The target is a MoaD/ThiS family protein from Candidatus Heimdallarchaeota, with the sequence: MKIFVKVFATLRKKYPEVNDLNPLELDIDKDTTLAQLISKLGFEQEEVRIILVNGHKASLDDIIKEEMSIISLFPAVGGG

The starting binder is a nanobody, numbered sequentially and not by an antibody scheme: EVQLVESGGGLVQAGGSLRLSCAASGFTFRIYNMYWYRQAPGKEREWVAAILVGGETNYADSVKGRFTISRDNSKNTVYLQMNSLKPEDTAVYYCNVLVRLSVLRYREYWGQGTQVTVSS

A model of the two together, with the target as the first chain:
Amino acid sequence: MKIFVKVFATLRKKYPEVNDLNPLELDIDKDTTLAQLISKLGFEQEEVRIILVNGHKASLDDIIKEEMSIISLFPAVGGG
Amino acid sequence: EVQLVESGGGLVQAGGSLRLSCAASGFTFRIYNMYWYRQAPGKEREWVAAILVGGETNYADSVKGRFTISRDNSKNTVYLQMNSLKPEDTAVYYCNVLVRLSVLRYREYWGQGTQVTVSS
């Protein structure tokens, strides 16, 4: 299953090549939870505060079910 | 080509031990985190353990204290030592890696799995 992952703000430190036009492209198993995805990308779960799946807020236990889904990961907001 | 081949599964009585191996090829093994998952009949595949490039290990709560993940970079092999086995550990065990194919593209690879059956 192919998906696209956008990372925002401080999460881009680990993936500096990612931007609005160039998301990560992942070919992963269809039964992957968002918690598993975050871990495989090398993030601690506490680093990711908000998860959007195709623009809709999702939780760590949700499974990515749709081909070509766009996953957006946002960190806890720090002062700036 | 990335290949992961698990071995070491079998039938064991509760309280027993097994050691699983996963032979890896087709990528630079030493720079990737490696994972074990398992899937019991009728259940979704679940994460079991991880070993990171720096040597840090992590475990699912259900296996902490009983299972130990390790790796040998000279043999491109990751291991899962399973002690104090319980019937609920019965599953197909899978080795897993997320490999970078290019700057923005990643692909997850799975082995074929090895059956572990724990009888009482």
């Amino acid at each position: 299953m192919k998906i696209f992952v956008k990372v925002f703000a401080t999460l881009r430190k680990k993936y500096p090549e990612v931007n609005d036009l160039n998301p990560l492209e992942l070919d992963i198993d269809k039964d992957t939870t968002l918690a598993q995805l975050i871990s495989k990308l090398g993030f601690e779960q506490e680093e990711v505060r908000i998860i959007l799946v195709n623009g809709h807020k999702a939780s760590l236990d949700d499974i990515i079910k749709e081909e070509m889904s766009i996953i957006s990961l946002f960190p806890a907001v720090g002062g700036g | 080509e990335v290949q992961l081949v698990e071995s070491g599964g079998g039938l064991v009585q509760a309280g027993g031990s097994l050691r699983l191996s996963c032979a890896a090829s087709g990528f630079t093994f030493r720079i990737y985190n490696m994972y074990w998952y398992r899937q019991a009949p009728g259940k979704e595949r679940e994460w079991v353990a991880a070993i990171l490039v720096g040597g840090e290990t992590n475990y699912a709560d259900s296996v902490k204290g009983r299972f130990t993940i390790s790796r040998d970079n000279s043999k491109n092999t990751v291991y899962l030592q399973m002690n104090s086995l319980k019937p609920e550990d019965t599953a197909v065990y899978y080795c897993n890696v997320l490999v970078r194919l290019s700057v923005l593209r990643y692909r997850e690879y799975w082995g074929q799995g090895t059956q572990v059956t724990v009888s009482s």

All structures and binding outcomes described here are computed predictions, with no measurements behind them.

Bearing the Glu108→Trp replacement in CDR3, the binder is predicted to bind far less strongly than the starting design, which remains the incumbent. The glutamate pairs its backbone with target Asp27, packs against Ile28, hydrogen-bonds to the Asp29 backbone and forms a salt bridge with Lys40. The mutant cannot be placed reliably, plausibly because a bulky, neutral indole cannot reproduce the carboxylate's polar contacts.

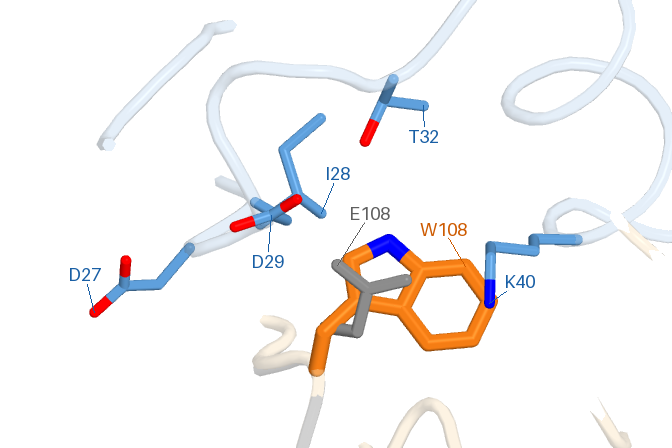
Glu108→Trp overlaid on the incumbent's pose, with the old side chain gray, the new one orange, and target Asp27, Ile28, Asp29, Thr32 and Lys40 blue. These views use one predicted model apiece and draw its polar contacts as dashes; the description keeps to bonds found in a majority of the models.

The Asn58→Gln change in CDR2 is predicted to be roughly neutral for binding. Asparagine has no persistent contact, and glutamine, one methylene longer, only grazes target Ser39. The added reach seems to offer little, and the replacement is not kept.

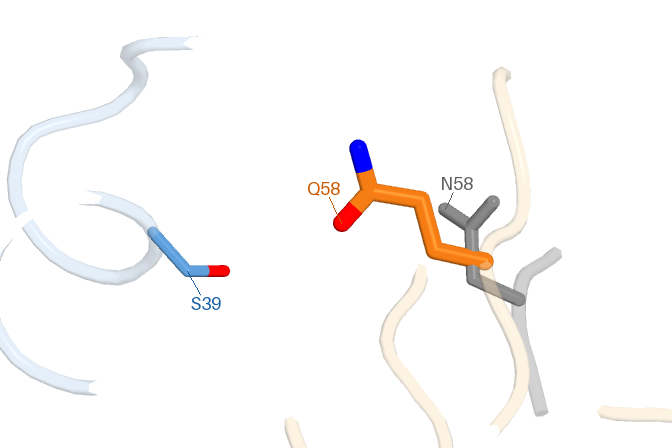
Asn58→Gln beside target Ser39.

With Leu98→Ile in CDR3, predicted affinity for the target worsens sharply. Leucine rests against target Lys40, whereas the mutant has no dependable binding mode. Since the two side chains are isomers, shape is the likely cause: isoleucine branches closer to the backbone and may fit poorly here. Leucine stays.

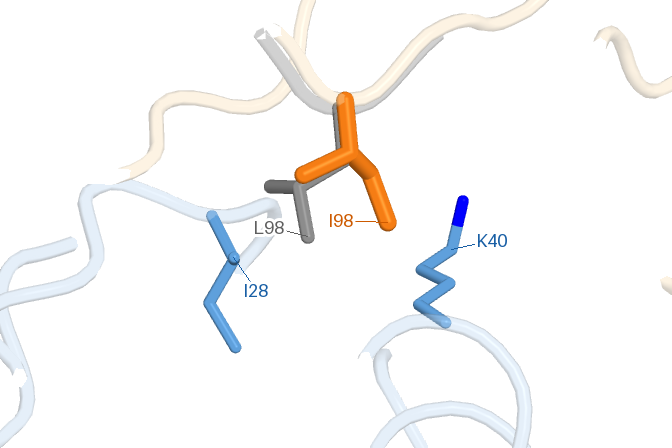
Leu98→Ile superimposed on the incumbent's pose, with target Ile28 and Lys40.

When Leu104→Gly is introduced into CDR3, modelled binding drops steeply. The leucine lies against target loop residues Glu17, Val18 and Asn22, while its backbone hydrogen-bonds to that of target Glu25. Glycine removes the packing surface and probably loosens the backbone as well. No convincing complex emerges, and the mutant is discarded.

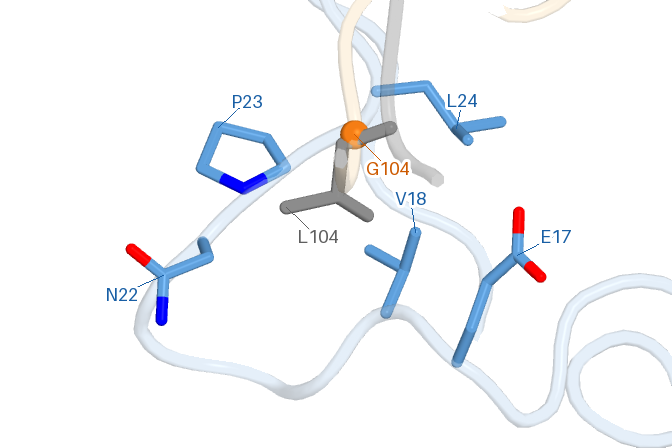
Leu104→Gly with target Glu17, Val18, Asn22, Pro23 and Leu24.

The complex formed with the binder bearing Arg107→Glu in CDR3 is expected to be far looser than with the incumbent. Arginine packs against target Asp27 and forms a salt bridge with it. Reversing the charge would put two carboxylates together, which may explain why the mutant finds no secure placement. It is not adopted.

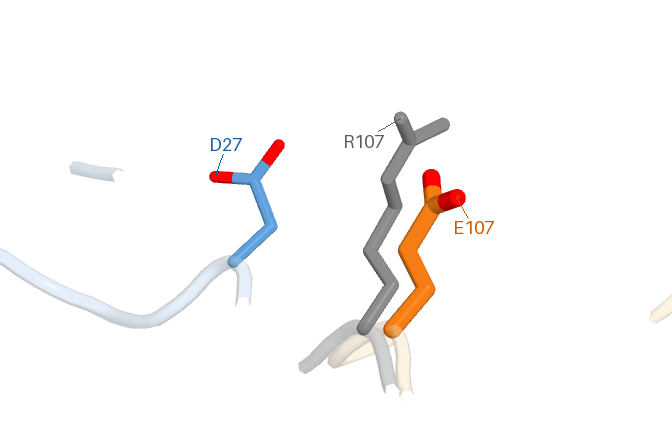
Arg107→Glu beside target Asp27.

In the Glu108→Asn mutant, predicted recognition of the target is much poorer than in the incumbent. Asparagine is polar but shorter and uncharged, so it cannot keep the salt bridge to target Lys40 and may fall short of the Asp29 backbone. The bound arrangement is again uncertain, suggesting that bulk was not tryptophan's only drawback. Glutamate is retained.

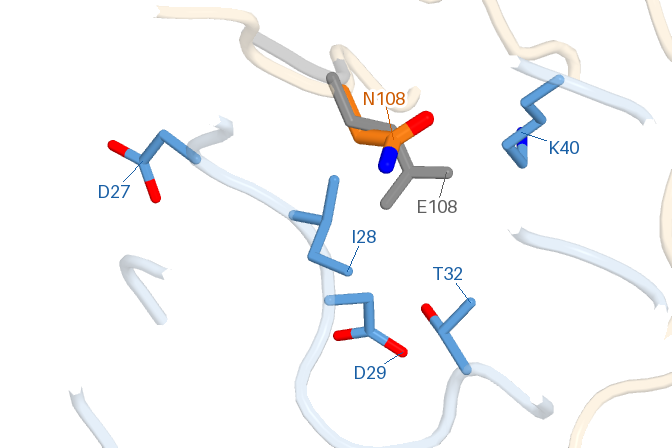
Glu108→Asn overlaid on the incumbent's pose, with target Asp27, Ile28, Asp29, Thr32 and Lys40.

Bearing Tyr32→Asn in CDR1, Asn58→Gln in CDR2 and Arg107→Lys in CDR3, the binder is predicted to bind more strongly, and it becomes the incumbent. Lysine preserves the packing and salt bridge with target Asp27, consistent with a preference for positive charge there. Binder position 32 has no lasting contact before or after, and Gln58 only brushes target Ser39 and Phe43. Binder Tyr37 stops packing against target Lys40. These contacts do not explain the gain, and no single replacement can be credited.

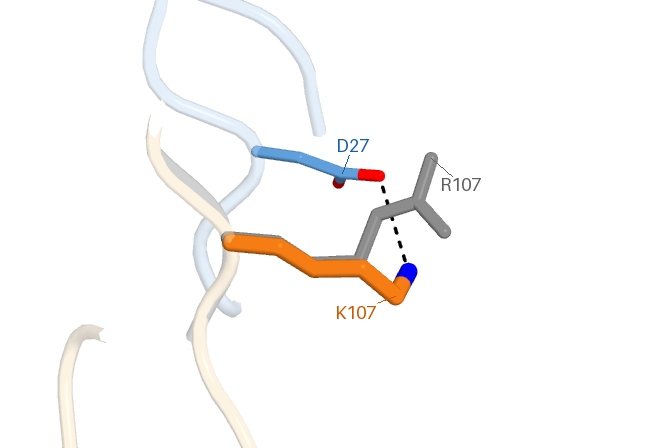
Arg107→Lys beside target Asp27.

The Val103→Leu change in CDR3 makes essentially no difference to computed binding. Either side chain leans on target Glu17, so the extra carbon appears to add little. A hydrogen bond involving the backbone appears between binder Arg45 and target Gln36, without evident benefit. Valine stays.

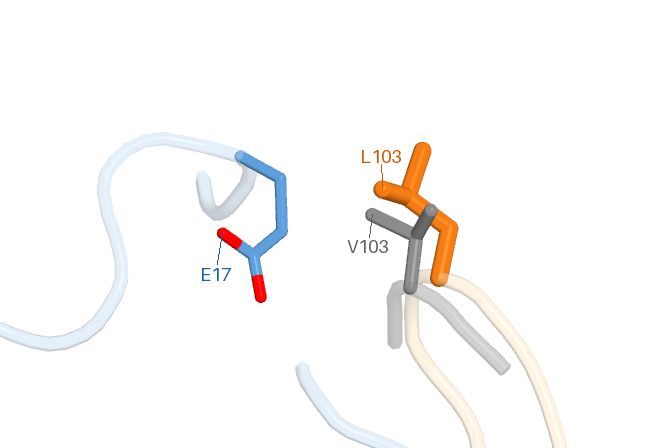
Val103→Leu beside target Glu17.

With Leu98→Phe, predicted affinity falls greatly. In the incumbent this leucine touches both Leu26 and Lys40 of the target, and the mutant yields no trustworthy complex. A rigid aromatic ring may be too large for the space; as with isoleucine, hydrophobicity alone seems insufficient. The replacement is dropped.

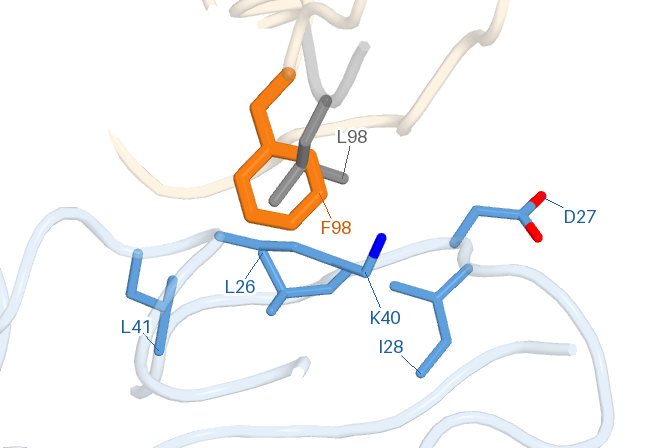
Leu98→Phe among target Leu26, Asp27, Ile28, Lys40 and Leu41.

When Asn33→Asp in CDR1 is combined with Leu104→Asn and Tyr106→Glu in CDR3, modelled binding drops severely. Binder Tyr106 normally lies against target Tyr15, Leu24 and Leu26 and pairs its backbone with Glu25 and Asp27. Binder Leu104 covers the target loop around Val18, while Asn33 merely skims target Lys40, Leu41 and Gly42. Making both CDR3 side chains strongly polar probably sacrifices their packing, although the effects cannot be separated. The mutant lacks a well-defined pose and is rejected.

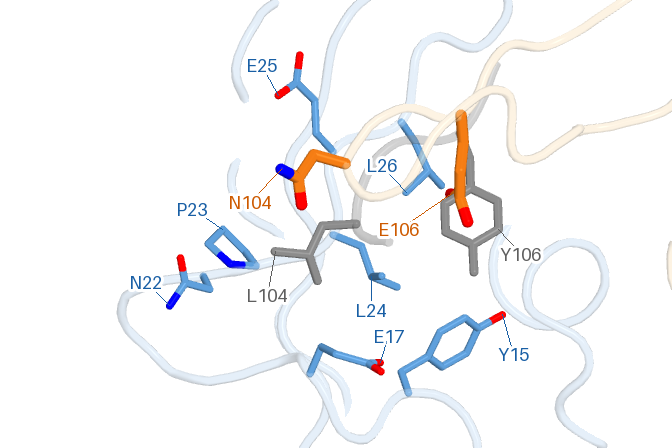
Tyr106→Glu and Leu104→Asn overlaid on the incumbent's pose, with target Tyr15, Glu17 and Asn22 through Leu26.

The complex with the binder bearing Val99→Ala in CDR3 is expected to be tighter than with the incumbent, and alanine is carried forward. Neither residue contacts the target consistently. Elsewhere, binder Trp110 gains a hydrogen bond to target Asp29, while binder Arg45 loses its salt bridge to that residue. The smaller side chain might let CDR3 settle differently, but the contacts give no clear explanation.

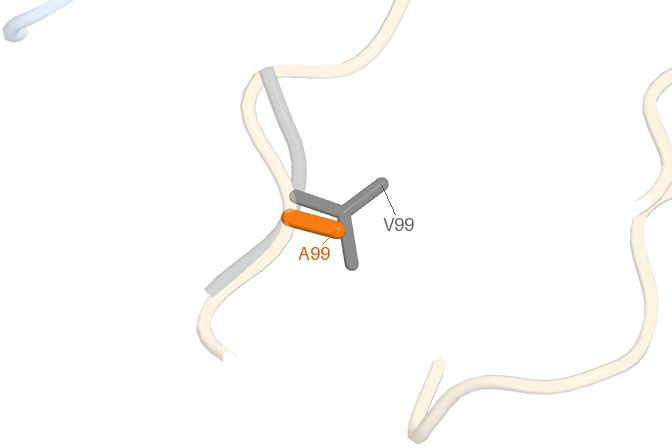
Val99→Ala, with no target residue near enough to be drawn.

In the mutant combining Asn33→Asp with the CDR3 replacements Arg100→Tyr and Tyr106→Phe, predicted recognition is far poorer than in the incumbent. Beforehand, binder Asn33 only grazes target Leu41 and Gly42, and binder Arg100 only grazes target Glu17; afterwards, no reliable pose is found. Phenylalanine retains the ring that meets target Tyr15, Leu24 and Leu26 but lacks the hydroxyl. That loss could matter, as could a more negative binder facing an acidic surface. None of the replacements is kept.

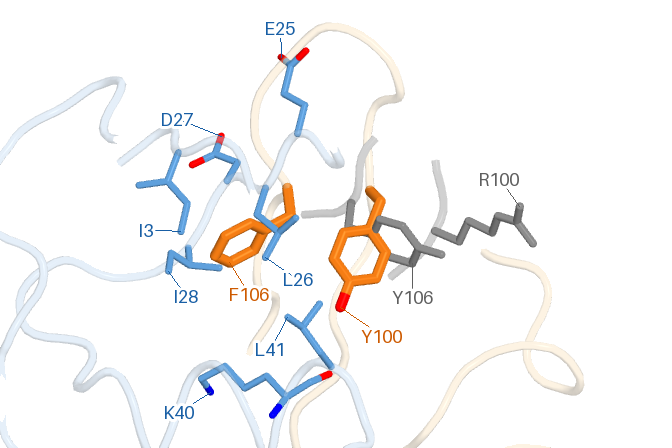
Tyr106→Phe and Arg100→Tyr superimposed on the incumbent's pose, with target Ile3, Glu25 through Ile28, Lys40 and Leu41.

Bearing Tyr35→Ile in CDR1 together with Leu98→Val and Tyr106→His, the binder is predicted to bind much less strongly. Ile35 still touches target Lys40 but loses tyrosine's packing against Ser39 and its hydrogen bonds to the Ser39 and Lys40 backbone. Val98 keeps leucine's partners. His106 preserves the backbone pairing and the contact with target Leu26, yet gives up Tyr15 and Leu24. Thinner packing is a plausible cause, despite a new contact between binder Leu52 and target Gly42. The incumbent stands.

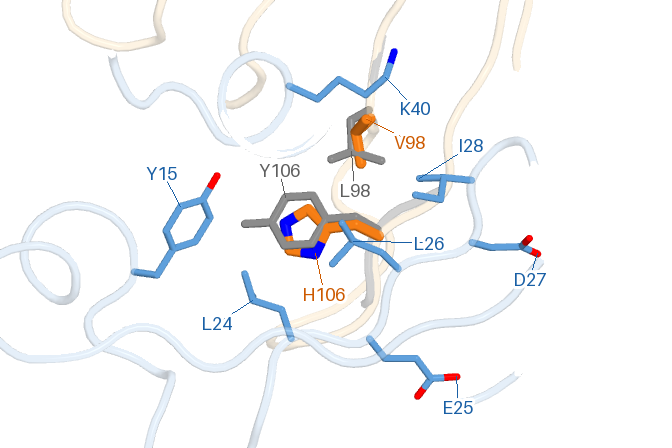
Tyr106→His and Leu98→Val with target Tyr15, Leu24 through Ile28, and Lys40.

The Leu104→Pro change badly hurts predicted binding. Proline keeps the backbone hydrogen bond with target Glu25 and packs against that residue, but no longer reaches Glu17, Val18 or Asn22. New packing between binder Gln58 and target Glu44 does not compensate. Together with the glycine result, this suggests that leucine's reach into the target loop matters, and leucine remains.

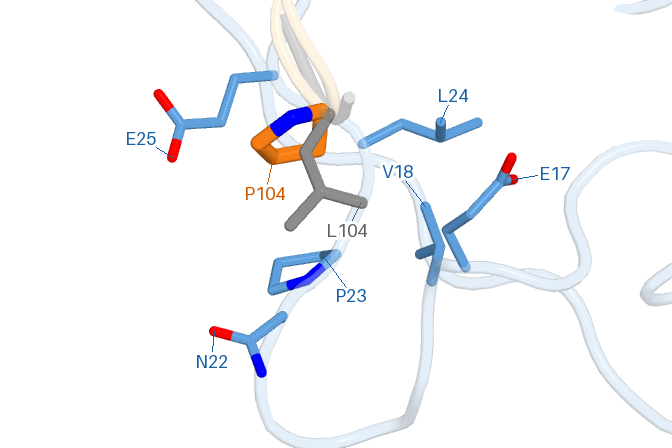
Leu104→Pro with target Glu17, Val18 and Asn22 through Glu25.

With Leu104→Ile, Tyr106→Glu and Glu108→Asn together, computed affinity is greatly reduced. The original residues all pair with the target strand at Glu25 or Asp27, and the mutant cannot be positioned with confidence. It lacks both the aromatic ring facing target Leu24 and Leu26 and the charge facing Lys40. Asn108 was already damaging alone in an earlier background, so little can be concluded about Ile104. The mutant is set aside.

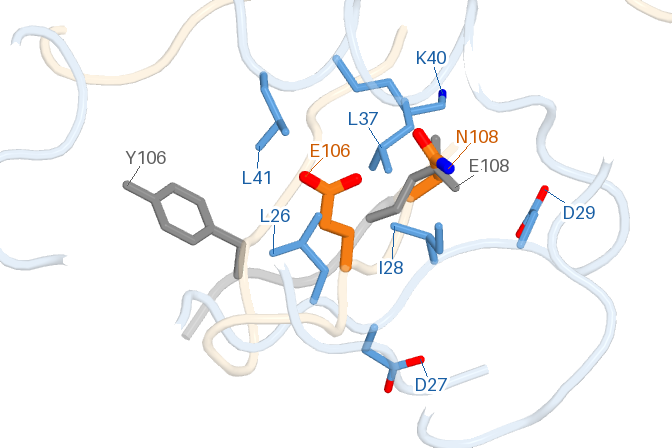
Glu108→Asn and Tyr106→Glu overlaid on the incumbent's pose, with target Leu26 through Asp29, Leu37, Lys40 and Leu41.

When Leu98→Met, Tyr106→Arg and Glu108→Leu are introduced, modelled binding declines sharply, and no credible pose remains. Methionine alters the shape presented to target Leu26 and Lys40, arginine brings charge to a largely hydrophobic patch, and leucine cannot form a salt bridge with target Lys40. Any of these could contribute, and none is carried forward.

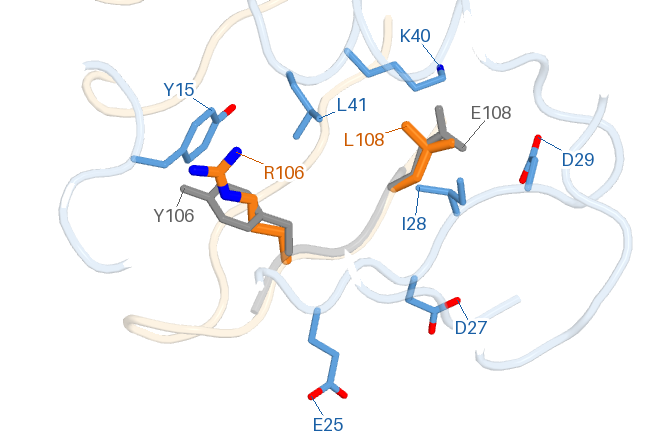
Glu108→Leu and Tyr106→Arg superimposed on the incumbent's pose, with target Tyr15, Glu25, Asp27 through Asp29, Lys40 and Leu41.

The complex with the binder bearing Gln58→Glu is expected to be looser than with the incumbent. Glutamine lightly touches target Gly42 and Glu44, whereas the similarly shaped glutamate brings a negative charge close to Glu44. Repulsion is the likely cost, and binder Tyr35 also loses its packing against target Ser39. Glutamine is retained.

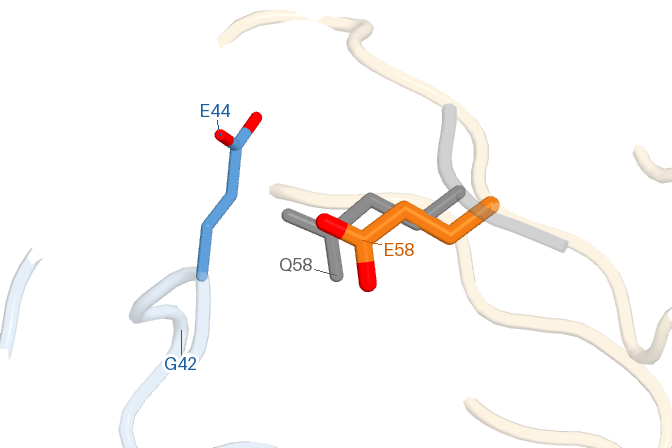
Gln58→Glu beside target Gly42 and Glu44.

In the Glu108→Arg mutant, predicted recognition is far poorer than in the incumbent. Glutamate sits near the like-charged target Asp29, which a cation might suit, but arginine would also turn the attraction to target Lys40 into repulsion. No settled binding mode is found, and glutamate stays. Loss of that salt bridge is a reasonable explanation for every replacement tried here.

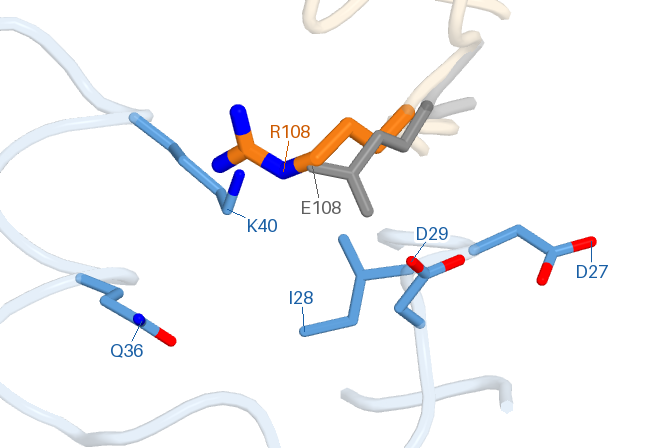
Glu108→Arg overlaid on the incumbent's pose, with target Asp27, Ile28, Asp29, Gln36 and Lys40.

Bearing Tyr35→His, the binder is predicted to bind more strongly, and the replacement is kept. Histidine still rests against target Lys40, although tyrosine's hydrogen bonds to the target backbone and its packing against Ser39 are lost. Binder Trp47 now meets target Ser39, while binder Gln58 hydrogen-bonds to the target Gly42 backbone and packs against Glu44. The smaller ring may allow these neighbouring surfaces to approach more closely.

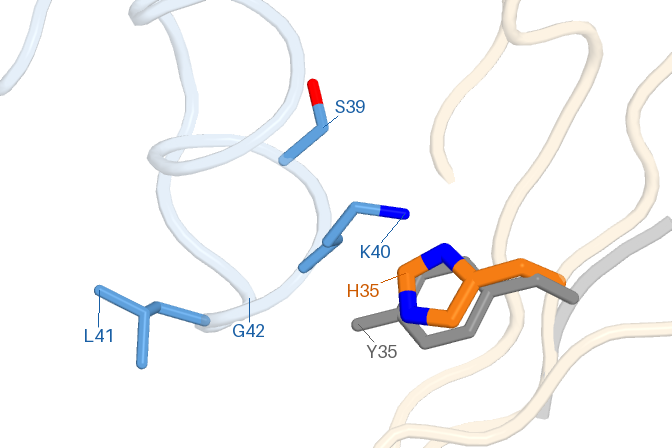
Tyr35→His with target Ser39, Lys40, Leu41 and Gly42.

The best design overall carries Tyr32→Asn, Tyr35→His, Asn58→Gln, Val99→Ala and Arg107→Lys. Its interface is modelled with confidence, and it is predicted to bind far better than the starting design.

Its sequence is: EVQLVESGGGLVQAGGSLRLSCAASGFTFRINNMHWYRQAPGKEREWVAAILVGGETQYADSVKGRFTISRDNSKNTVYLQMNSLKPEDTAVYYCNVLARLSVLRYKEYWGQGTQVTVSS

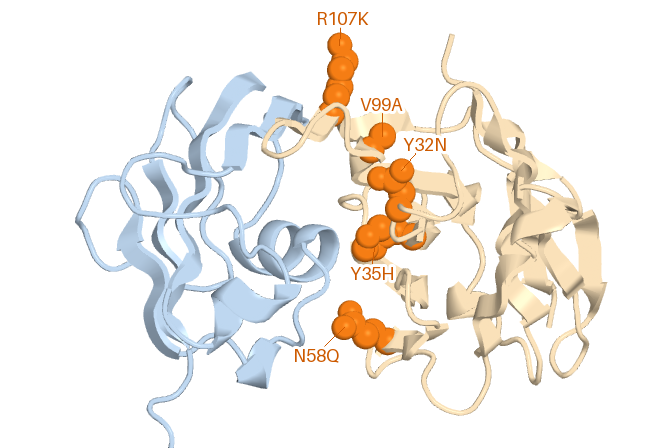
The whole final complex, with the target pale blue, the binder pale orange and the side chains that differ from the start as orange spheres.

The predictions favor a binder whose CDR3 pairs backbone to backbone with the target strand at Glu25 and Asp27, supported by closely matched side chains. Binder position 104 favors leucine, which reaches target Glu17, Val18 and Asn22. Position 108 favors glutamate opposite target Lys40, and position 98 favors the particular shape of leucine against target Leu26 and Lys40. Tyrosine at binder position 106 appears to suit target Tyr15, Leu24 and Leu26, although it is only ever replaced in combination. Position 107 favors a positive side chain beside target Asp27, even though the final model shows packing there without a salt bridge.

Around this core, the predictions favor histidine over tyrosine at binder position 35, a neutral amide at 58 and alanine over valine at 99, while 103 accepts valine or leucine. Binder framework residues Tyr37, Arg45, Trp47 and Trp110 add contacts with target Asp29 and the helix bearing Gln36, Ser39 and Lys40. The changes to avoid are acidic side chains facing target Asp27 or Glu44, loss of the binder's carboxylate at 108, shortening of the side chain at 104, and beta-branching or aromatic bulk at 98.